# Antibody loops around a phenylalanine of splicing factor PWI

A phenylalanine on a helix of the target, splicing factor PWI from Botryosphaeriaceae, meets both chains of the starting antibody Fv. Hydrophobic neighbours and acidic loops surround it. All structures and binding effects here come from computation, with nothing measured.

Target: MKLLKSTKFPPEFEEKVDTTKVQMDIMKKWIATKIQQILENDDDMVVDFVYNLLDGERYPDPKKLQIALGGFLHEDAPRFVKEFWSLCLSAQSNKDTLGVPRELLEMKKDEMKQDKVRRIHPV

Starting Fv: VH: EVQLVESGGDLVKPGGSLKLSCAASGFTFSNFEMSWVRQTPDKRLEWVATIRGRRLSTYYPDSVKGRFTISRDNAKNTLYLQMSSLKSEDSAMYYCARASEHSPVVFEYWGQGTLVTVSA VL: DIVMTQSPSSLTVTAGEKVTMSCTSSQSDELSQYQKPYLTWYQQKPGQPPKVLIYWGSKRASGVPDRFTGSGSGTDFTLTISSVQAEDLAVYYCQNQFGDSNTFGGGTKLELK

Predicted complex (target, then binder):
């Protein structure tokens, strides 16, 4: 309550995300990459903590997510959650991307290219 | 083995300045978040400062913000704490601490400490 | 900042007894459920720096004997030593880094008869 009242949040946090309209497996990969970049290591525990906060939540609360990550991520927590939320809003509003944020379409294309290369040059 | 050795603790007057050092060995220094934690004479523990390994972002409690500066020299495997405007409540044993591989909020390794006394 | 209140401030027990000590967080609103990953227990033996015992509220650090158990959730956390040994003479501290806080409890001193 105290941290929720004393923290200023971006206006987009008032918009709901319905996770059934978002490919959360894609979002989880983005989360893992971003958290590991912020923490400068390959630690899974904070990544798993974020996954646990999202699992079973059809309508996640970005304000609580930001505060819950504050001790791990410091000033990167508001940046991380703002970017995460923007990606989710993009994904759910884009019928043509089947729940993939437009911003992450390049990541999906690169994965498809790597799979094709591995099949042509099996090791 | 991980080793952390603090130095530079001394007797100083209020308003004075002091720079602490912590020599690190036995691990890849730049991969780890490093912190200073102090223990006051009444045995209370207080977090003082944290610095990230490569990004070098720094964090402080309000009690020392603006007076203390944590820094590191990754080429020398050395952590520093520059203290200024020292007060009697800054008197403590100052520990150098390394974060855990598993959680950045866990102080997994500690040095033996260096004593700072602020007295008129 | 979050205040961590440890109880009792000291304990005197006989070797082999079960010991329980508590750590209570002042962060008591609907966000209290997110504190456990930030809850760490340390042991400080006389003349030594602190040593981590329990992190993530309940996970034993490497080399820590099974007799040490961390438990709890929300605002209330407990360290239990199932059968106290002579080498367990120490002060025990909890730490919480939830939100923008990073604070230690006042400690529980364990003494043996």
């Amino acid at each position: 309550m105290k941290l929720l009242k004393s923290t200023k949040f971006p206006p987009e946090f008032e918009e709901k995300v319905d996770t059934t309209k978002v490919q959360m497996d894609i979002m989880k990969k983005w989360i893992a990459t971003k958290i590991q970049q912020i923490l400068e290591n390959d630690d899974d525990m904070v990544v798993d903590f974020v996954y646990n906060l999202l699992d079973g939540e059809r309508y996640p609360d970005p304000k609580k997510l930001q505060i819950a990550l504050g001790g791990f991520l410091h000033e990167d927590a508001p940046r991380f959650v703002k970017e995460f939320w923007s990606l989710c809003l993009s994904a759910q509003s884009n019928k043509d991307t089947l729940g993939v944020p437009r911003e992450l379409l390049e990541m999906k294309k690169d994965e498809m290219k790597q799979d094709k290369v591995r099949r042509i040059h099996p090791v | 083995e991980v080793q952390l050795v603090e130095s530079g603790g001394d007797l100083v007057k209020p308003g004075g300045s002091l720079k602490l050092s912590c020599a690190a060995s036995g691990f890849t220094f730049s991969n780890f978040e490093m912190s200073w934690v102090r223990q006051t004479p009444d045995k209370r523990l207080e977090w003082v400062a944290t610095i990230r390994g490569r990004r070098l972002s720094t964090y402080y409690p309000d009690s020392v913000k603006g007076r203390f500066t944590i820094s590191r020299d990754n080429a020398k495997n050395t952590l520093y704490l520059q203290m200024s405007s020292l007060k009697s409540e800054d008197s403590a044993m100052y520990y150098c601490a390394r974060a855990s591989e598993h959680s950045p909020v866990v102080f997994e390794y500690w040095g033996q400490g260096t004593l700072v006394t602020v007295s008129a | 900042d979050i205040v961590m209140t440890q109880s009792p401030s000291s304990l005197t027990v006989t070797a082999g007894e079960k010991v329980t000590m508590s750590c209570t967080s002042s962060q008591s609103d609907e966000l209290s459920q997110y504190q456990k990953p930030y809850l760490t227990w340390y042991q400080q033996k006389p003349g030594q720096p602190p040593k981590v015992l329990i992190y993530w509220g309940s996970k034993r650090a490497s080399g820590v004997p099974d007799r040490f158990t961390g438990s709890g959730s929300g605002t209330d956390f407990t360290l239990t030593i199932s059968s106290v040994q002579a080498e367990d003479l120490a002060v025990y501290y909890c730490q919480n880094q939830f939100g923008d806080s990073n604070t230690f409890g006042g400690g529980t001193k364990l003494e043996l008869k």

Binder residues carry H: (heavy) or L: (light), and target residues have no prefix. Numbering is sequential along each chain.

## The light-chain loops and CDR-H2

What does Y to G at position L:34 do?

Result: The candidate ranks far worse than the start. In CDR-L1, L:Y34 rests against L53 and A68. Glycine has no side chain to cover them, a likely cause, though the mutant complex cannot be modelled reliably.

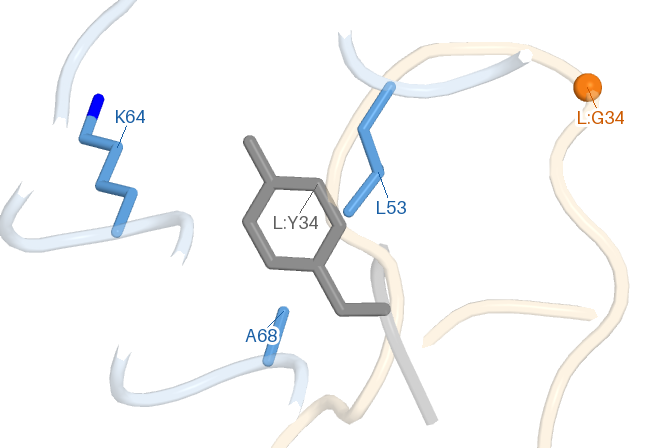
Y (gray) to G (orange) at position L:34, overlaid on the earlier pose beside target L53, K64 and A68 (blue). The close-ups each come from a single predicted structure, whose polar contacts are dashed; some don't hold up in repeat predictions, and the text doesn't count them.

How do R to Q at position H:52, S to H at H:57 and L to E at L:31 fare together?

Result: They are predicted to diminish binding greatly. H:R52 forms a salt bridge with D76 and hydrogen-bonds to the I38 and L73 backbones, H:S57 grazes E75, and L:L31 lies against L4, K64 and I67. Losing the bridge or putting charge on a hydrophobic patch could hurt, but the new pose is uncertain and no mutation is isolated.

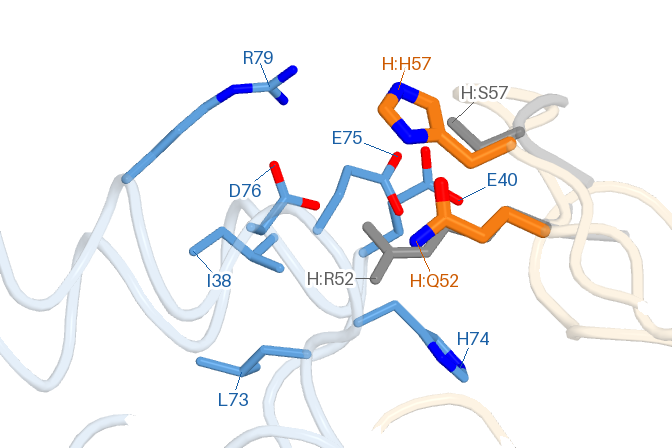
R to Q at position H:52 and S to H at H:57, overlaid on the earlier pose near I38, E75 and D76.

What about Q to F at position L:27?

Result: It ranks worse. The glutamine brushes M1 and L3, while the ring finds no lasting partner. Elsewhere, contacts with E75 and G71 appear and hydrogen bonds to L73 and E40 disappear, leaving the cause unclear.

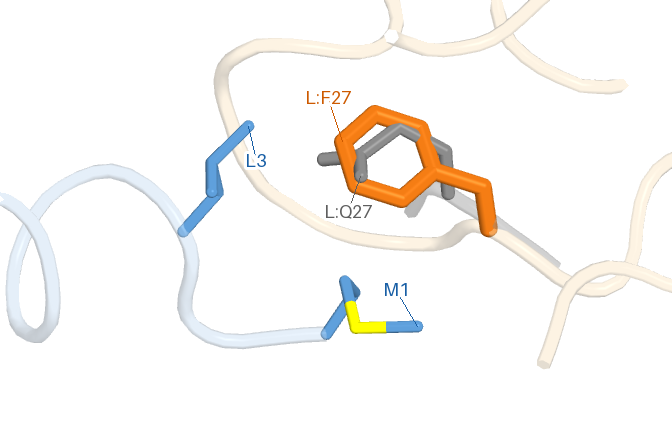
Q to F at position L:27, with M1 and L3.

What follows from D to N at position L:29?

Result: Predicted binding diminishes sharply. Aspartate skims M1 and K2, whereas asparagine settles against M1. CDR-H2 loses backbone hydrogen bonds to E40, though it gains a salt bridge there and a hydrogen bond to E75. Negative charge near K2 may matter more than its light contact suggests.

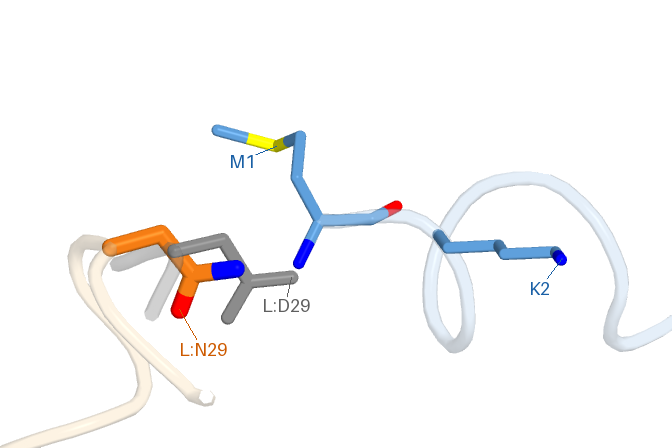
D to N at position L:29, with M1 and K2.

What happens with R to S at position H:52, R to H at H:54 and F to V at L:98?

Result: This candidate ranks far worse, with no dependable pose. Serine is probably too short to reach D76 as H:R52 does, and valine offers L3 and I67 less surface than L:F98. H:R54 bonds to E40 through its backbone, which histidine could also do. The effects cannot be separated.

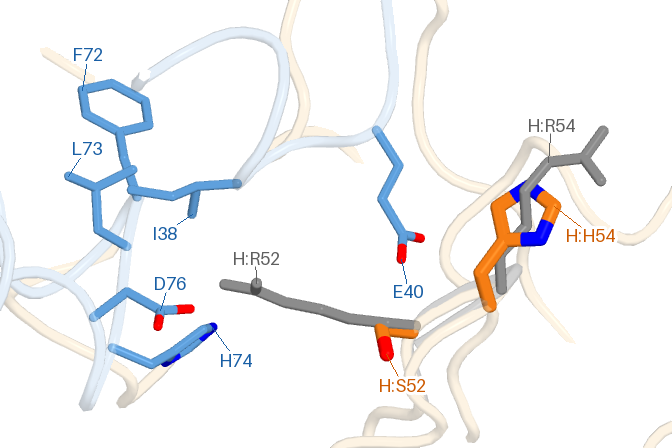
R to S at position H:52 and R to H at H:54, overlaid on the earlier pose near I38, E40 and D76.

And Y to S at position H:59, V to M at H:105 and Y to Q at L:38?

Result: The combination is predicted to diminish binding severely. H:Y59 lies against H74 and E75 and hydrogen-bonds to the latter, and H:V105 touches F72. L:Y38 covers G71 and F72 while bonding to their backbones and that of A68. No trustworthy pose emerges, but losing tyrosines that supply both packing and polar contacts is plausibly costly.

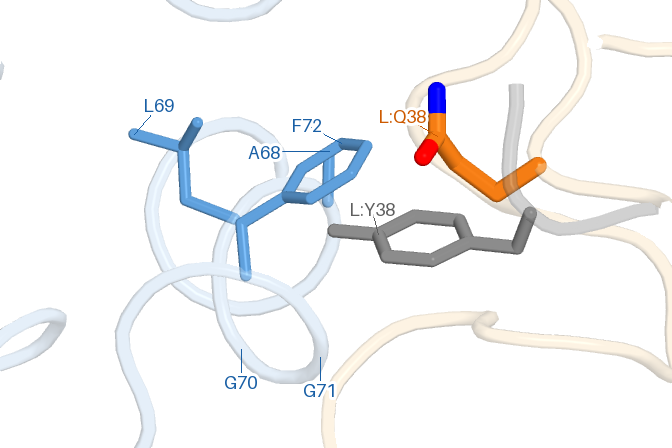
Y to Q at position L:38, overlaid on the earlier pose near A68, G71 and F72.

## CDR-L3 and the heavy-chain loops

What does D to Q at position L:100 do?

Result: It ranks better and becomes the running best. Aspartate only grazes L3, and glutamine holds no steady contact. H:S57 gains a hydrogen bond to E75, while some heavy-chain contacts with I38, L39 and E40 lapse. These shifts do not explain the gain.

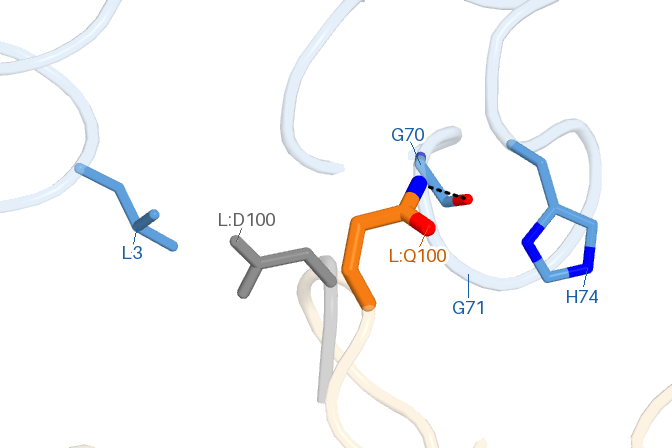
D to Q at position L:100, with L3, G70, G71 and H74.

How does R to W at position H:52 fare?

Result: It ranks far worse than the running best. Arginine bridges to D76 and bonds to the L73 backbone, while the tryptophan candidate cannot be placed with confidence. Every candidate replacing H:R52 so far suffers, suggesting that its charge and flexible reach matter.

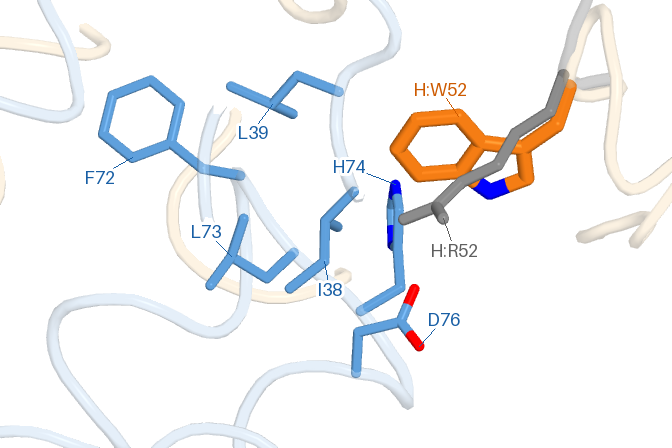
R to W at position H:52, overlaid on the earlier pose near I38, L73 and D76.

What comes of E to R at position H:33, E to R at H:101 and H to R at H:102?

Result: Together they are predicted to boost binding, and all are carried forward. H:R33 hydrogen-bonds to H74 and the F72 backbone, where glutamate had no stable partner. H:101 goes from brushing N41 and D43 to bonding N41 through its own backbone. H:102 stays against D43, exchanging a hydrogen bond for a salt bridge. Added positive charge probably suits this acidic surface, though no single mutation can take the credit.

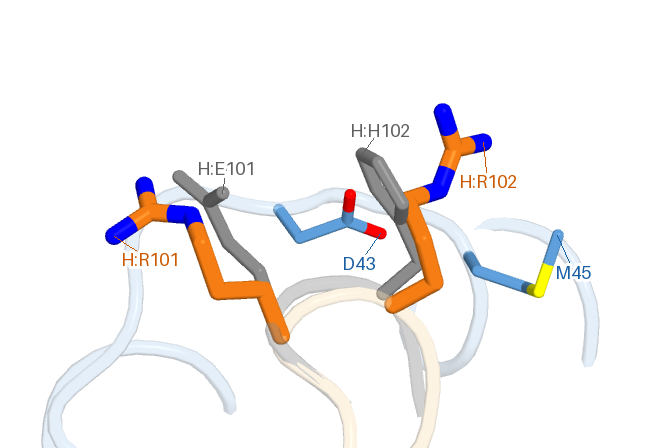
H to R at position H:102 and E to R at H:101, with D43 and M45.

What about Q to E at position L:100?

Result: The ranking is about unchanged, so glutamine stays. It skims G70 and H74, while glutamate makes no lasting contact. Since an acid is tolerated, charge removal alone is unlikely to explain the earlier gain here.

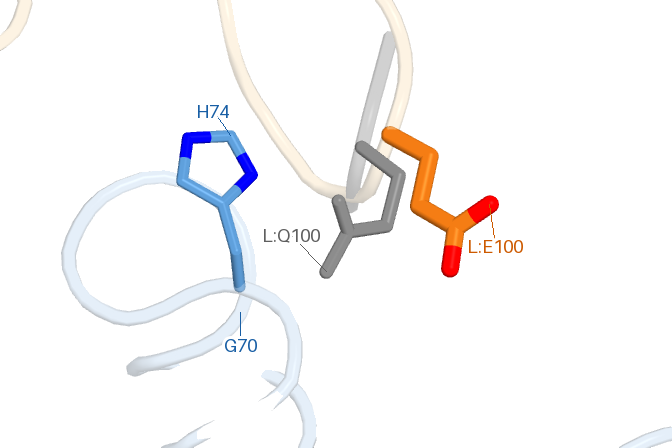
Q to E at position L:100, with G70 and H74.

What follows from G to Q at position H:53?

Result: This candidate ranks better and becomes the running best. Glycine has no steady contact, whereas glutamine rests on E40 and hydrogen-bonds to the L39 and E40 backbones. The backbones of H:R54 and H:R55 also gain bonds to E40, although some packing is lost elsewhere. The amide may steady CDR-H2 against this target loop.

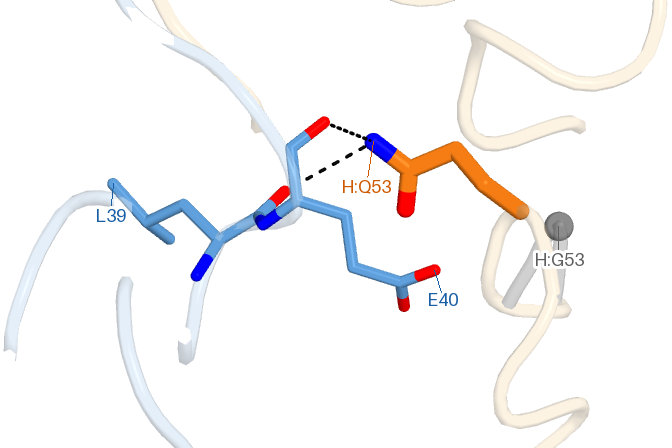
G to Q at position H:53, with L39 and E40.

## The light chain along the target helices

How do Q to L at position L:35, P to A at L:37 and G to Q at L:99 fare?

Result: Predicted binding stays about level, and none is kept. L:35 has no steady contact either way, and alanine meets F49 and F72 as proline does. L:99 trades a backbone hydrogen bond with G71 for packing against L3, so gains and losses may cancel.

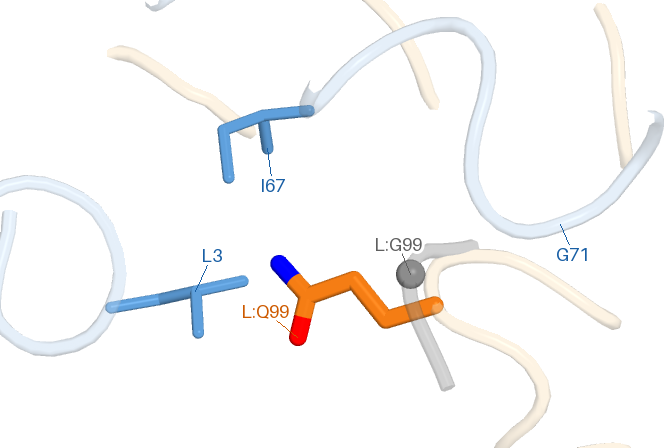
G to Q at position L:99, with L3, I67 and G71.

What does F to W at position L:98 do?

Result: It ranks about the same, and phenylalanine remains. The larger ring keeps I67 and also reaches A68, while CDR-L1 packing shifts around L4 and K64. Either aromatic seems adequate.

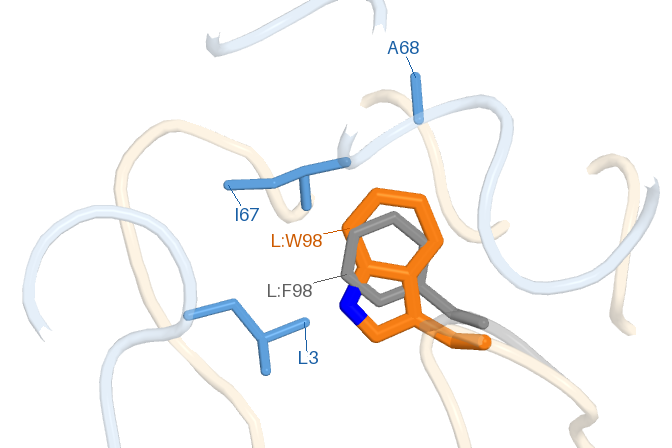
F to W at position L:98, with L3, I67 and A68.

With H:Q53 present, how does Q to E at position L:100 fare?

Result: The ranking again holds about steady, and the running best stands. Neither side chain engages the target consistently, and a new contact between L:W56 and V46 brings no evident benefit.

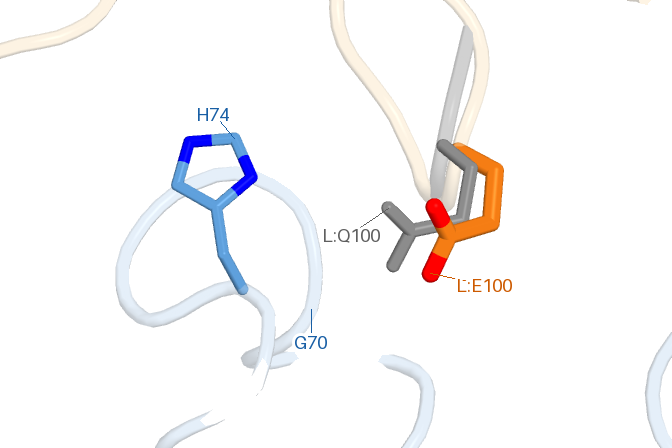
Q to E at position L:100, beside G70 and H74.

## What the target wants

The overall best design ranks far better than the start and has a confidently predicted interface. It carries H:R33, H:Q53, H:R101, H:R102 and L:Q100.

Final Fv: VH: EVQLVESGGDLVKPGGSLKLSCAASGFTFSNFRMSWVRQTPDKRLEWVATIRQRRLSTYYPDSVKGRFTISRDNAKNTLYLQMSSLKSEDSAMYYCARASRRSPVVFEYWGQGTLVTVSA VL: DIVMTQSPSSLTVTAGEKVTMSCTSSQSDELSQYQKPYLTWYQQKPGQPPKVLIYWGSKRASGVPDRFTGSGSGTDFTLTISSVQAEDLAVYYCQNQFGQSNTFGGGTKLELK

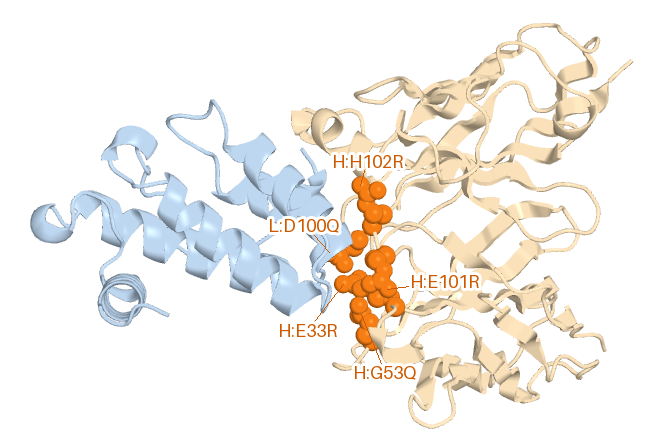
The final complex, with the target pale blue, the binder pale orange and side chains that differ from the start as orange spheres.

Along the acidic loops, the predictions favor positive charge and hydrogen-bonding groups: H:R52 at D76, H:Q53 at L39 and E40, and H:R33, H:R101 and H:R102 as a set facing H74, N41 and D43.

Over the helices, they favor aromatic and hydrophobic cover, most directly L:Y34 on L53 and A68. The best model also keeps L:Y38, L:W56, H:P104 and H:V105 around F72, L:L31 at I67 and H:Y59 at E75, though none is varied alone. L:98 accepts F or W, and L:100 accepts Q or E.

The predictions argue against replacing H:R52, stripping the side chain from L:Y34, turning L:D29 into asparagine or placing phenylalanine at L:27.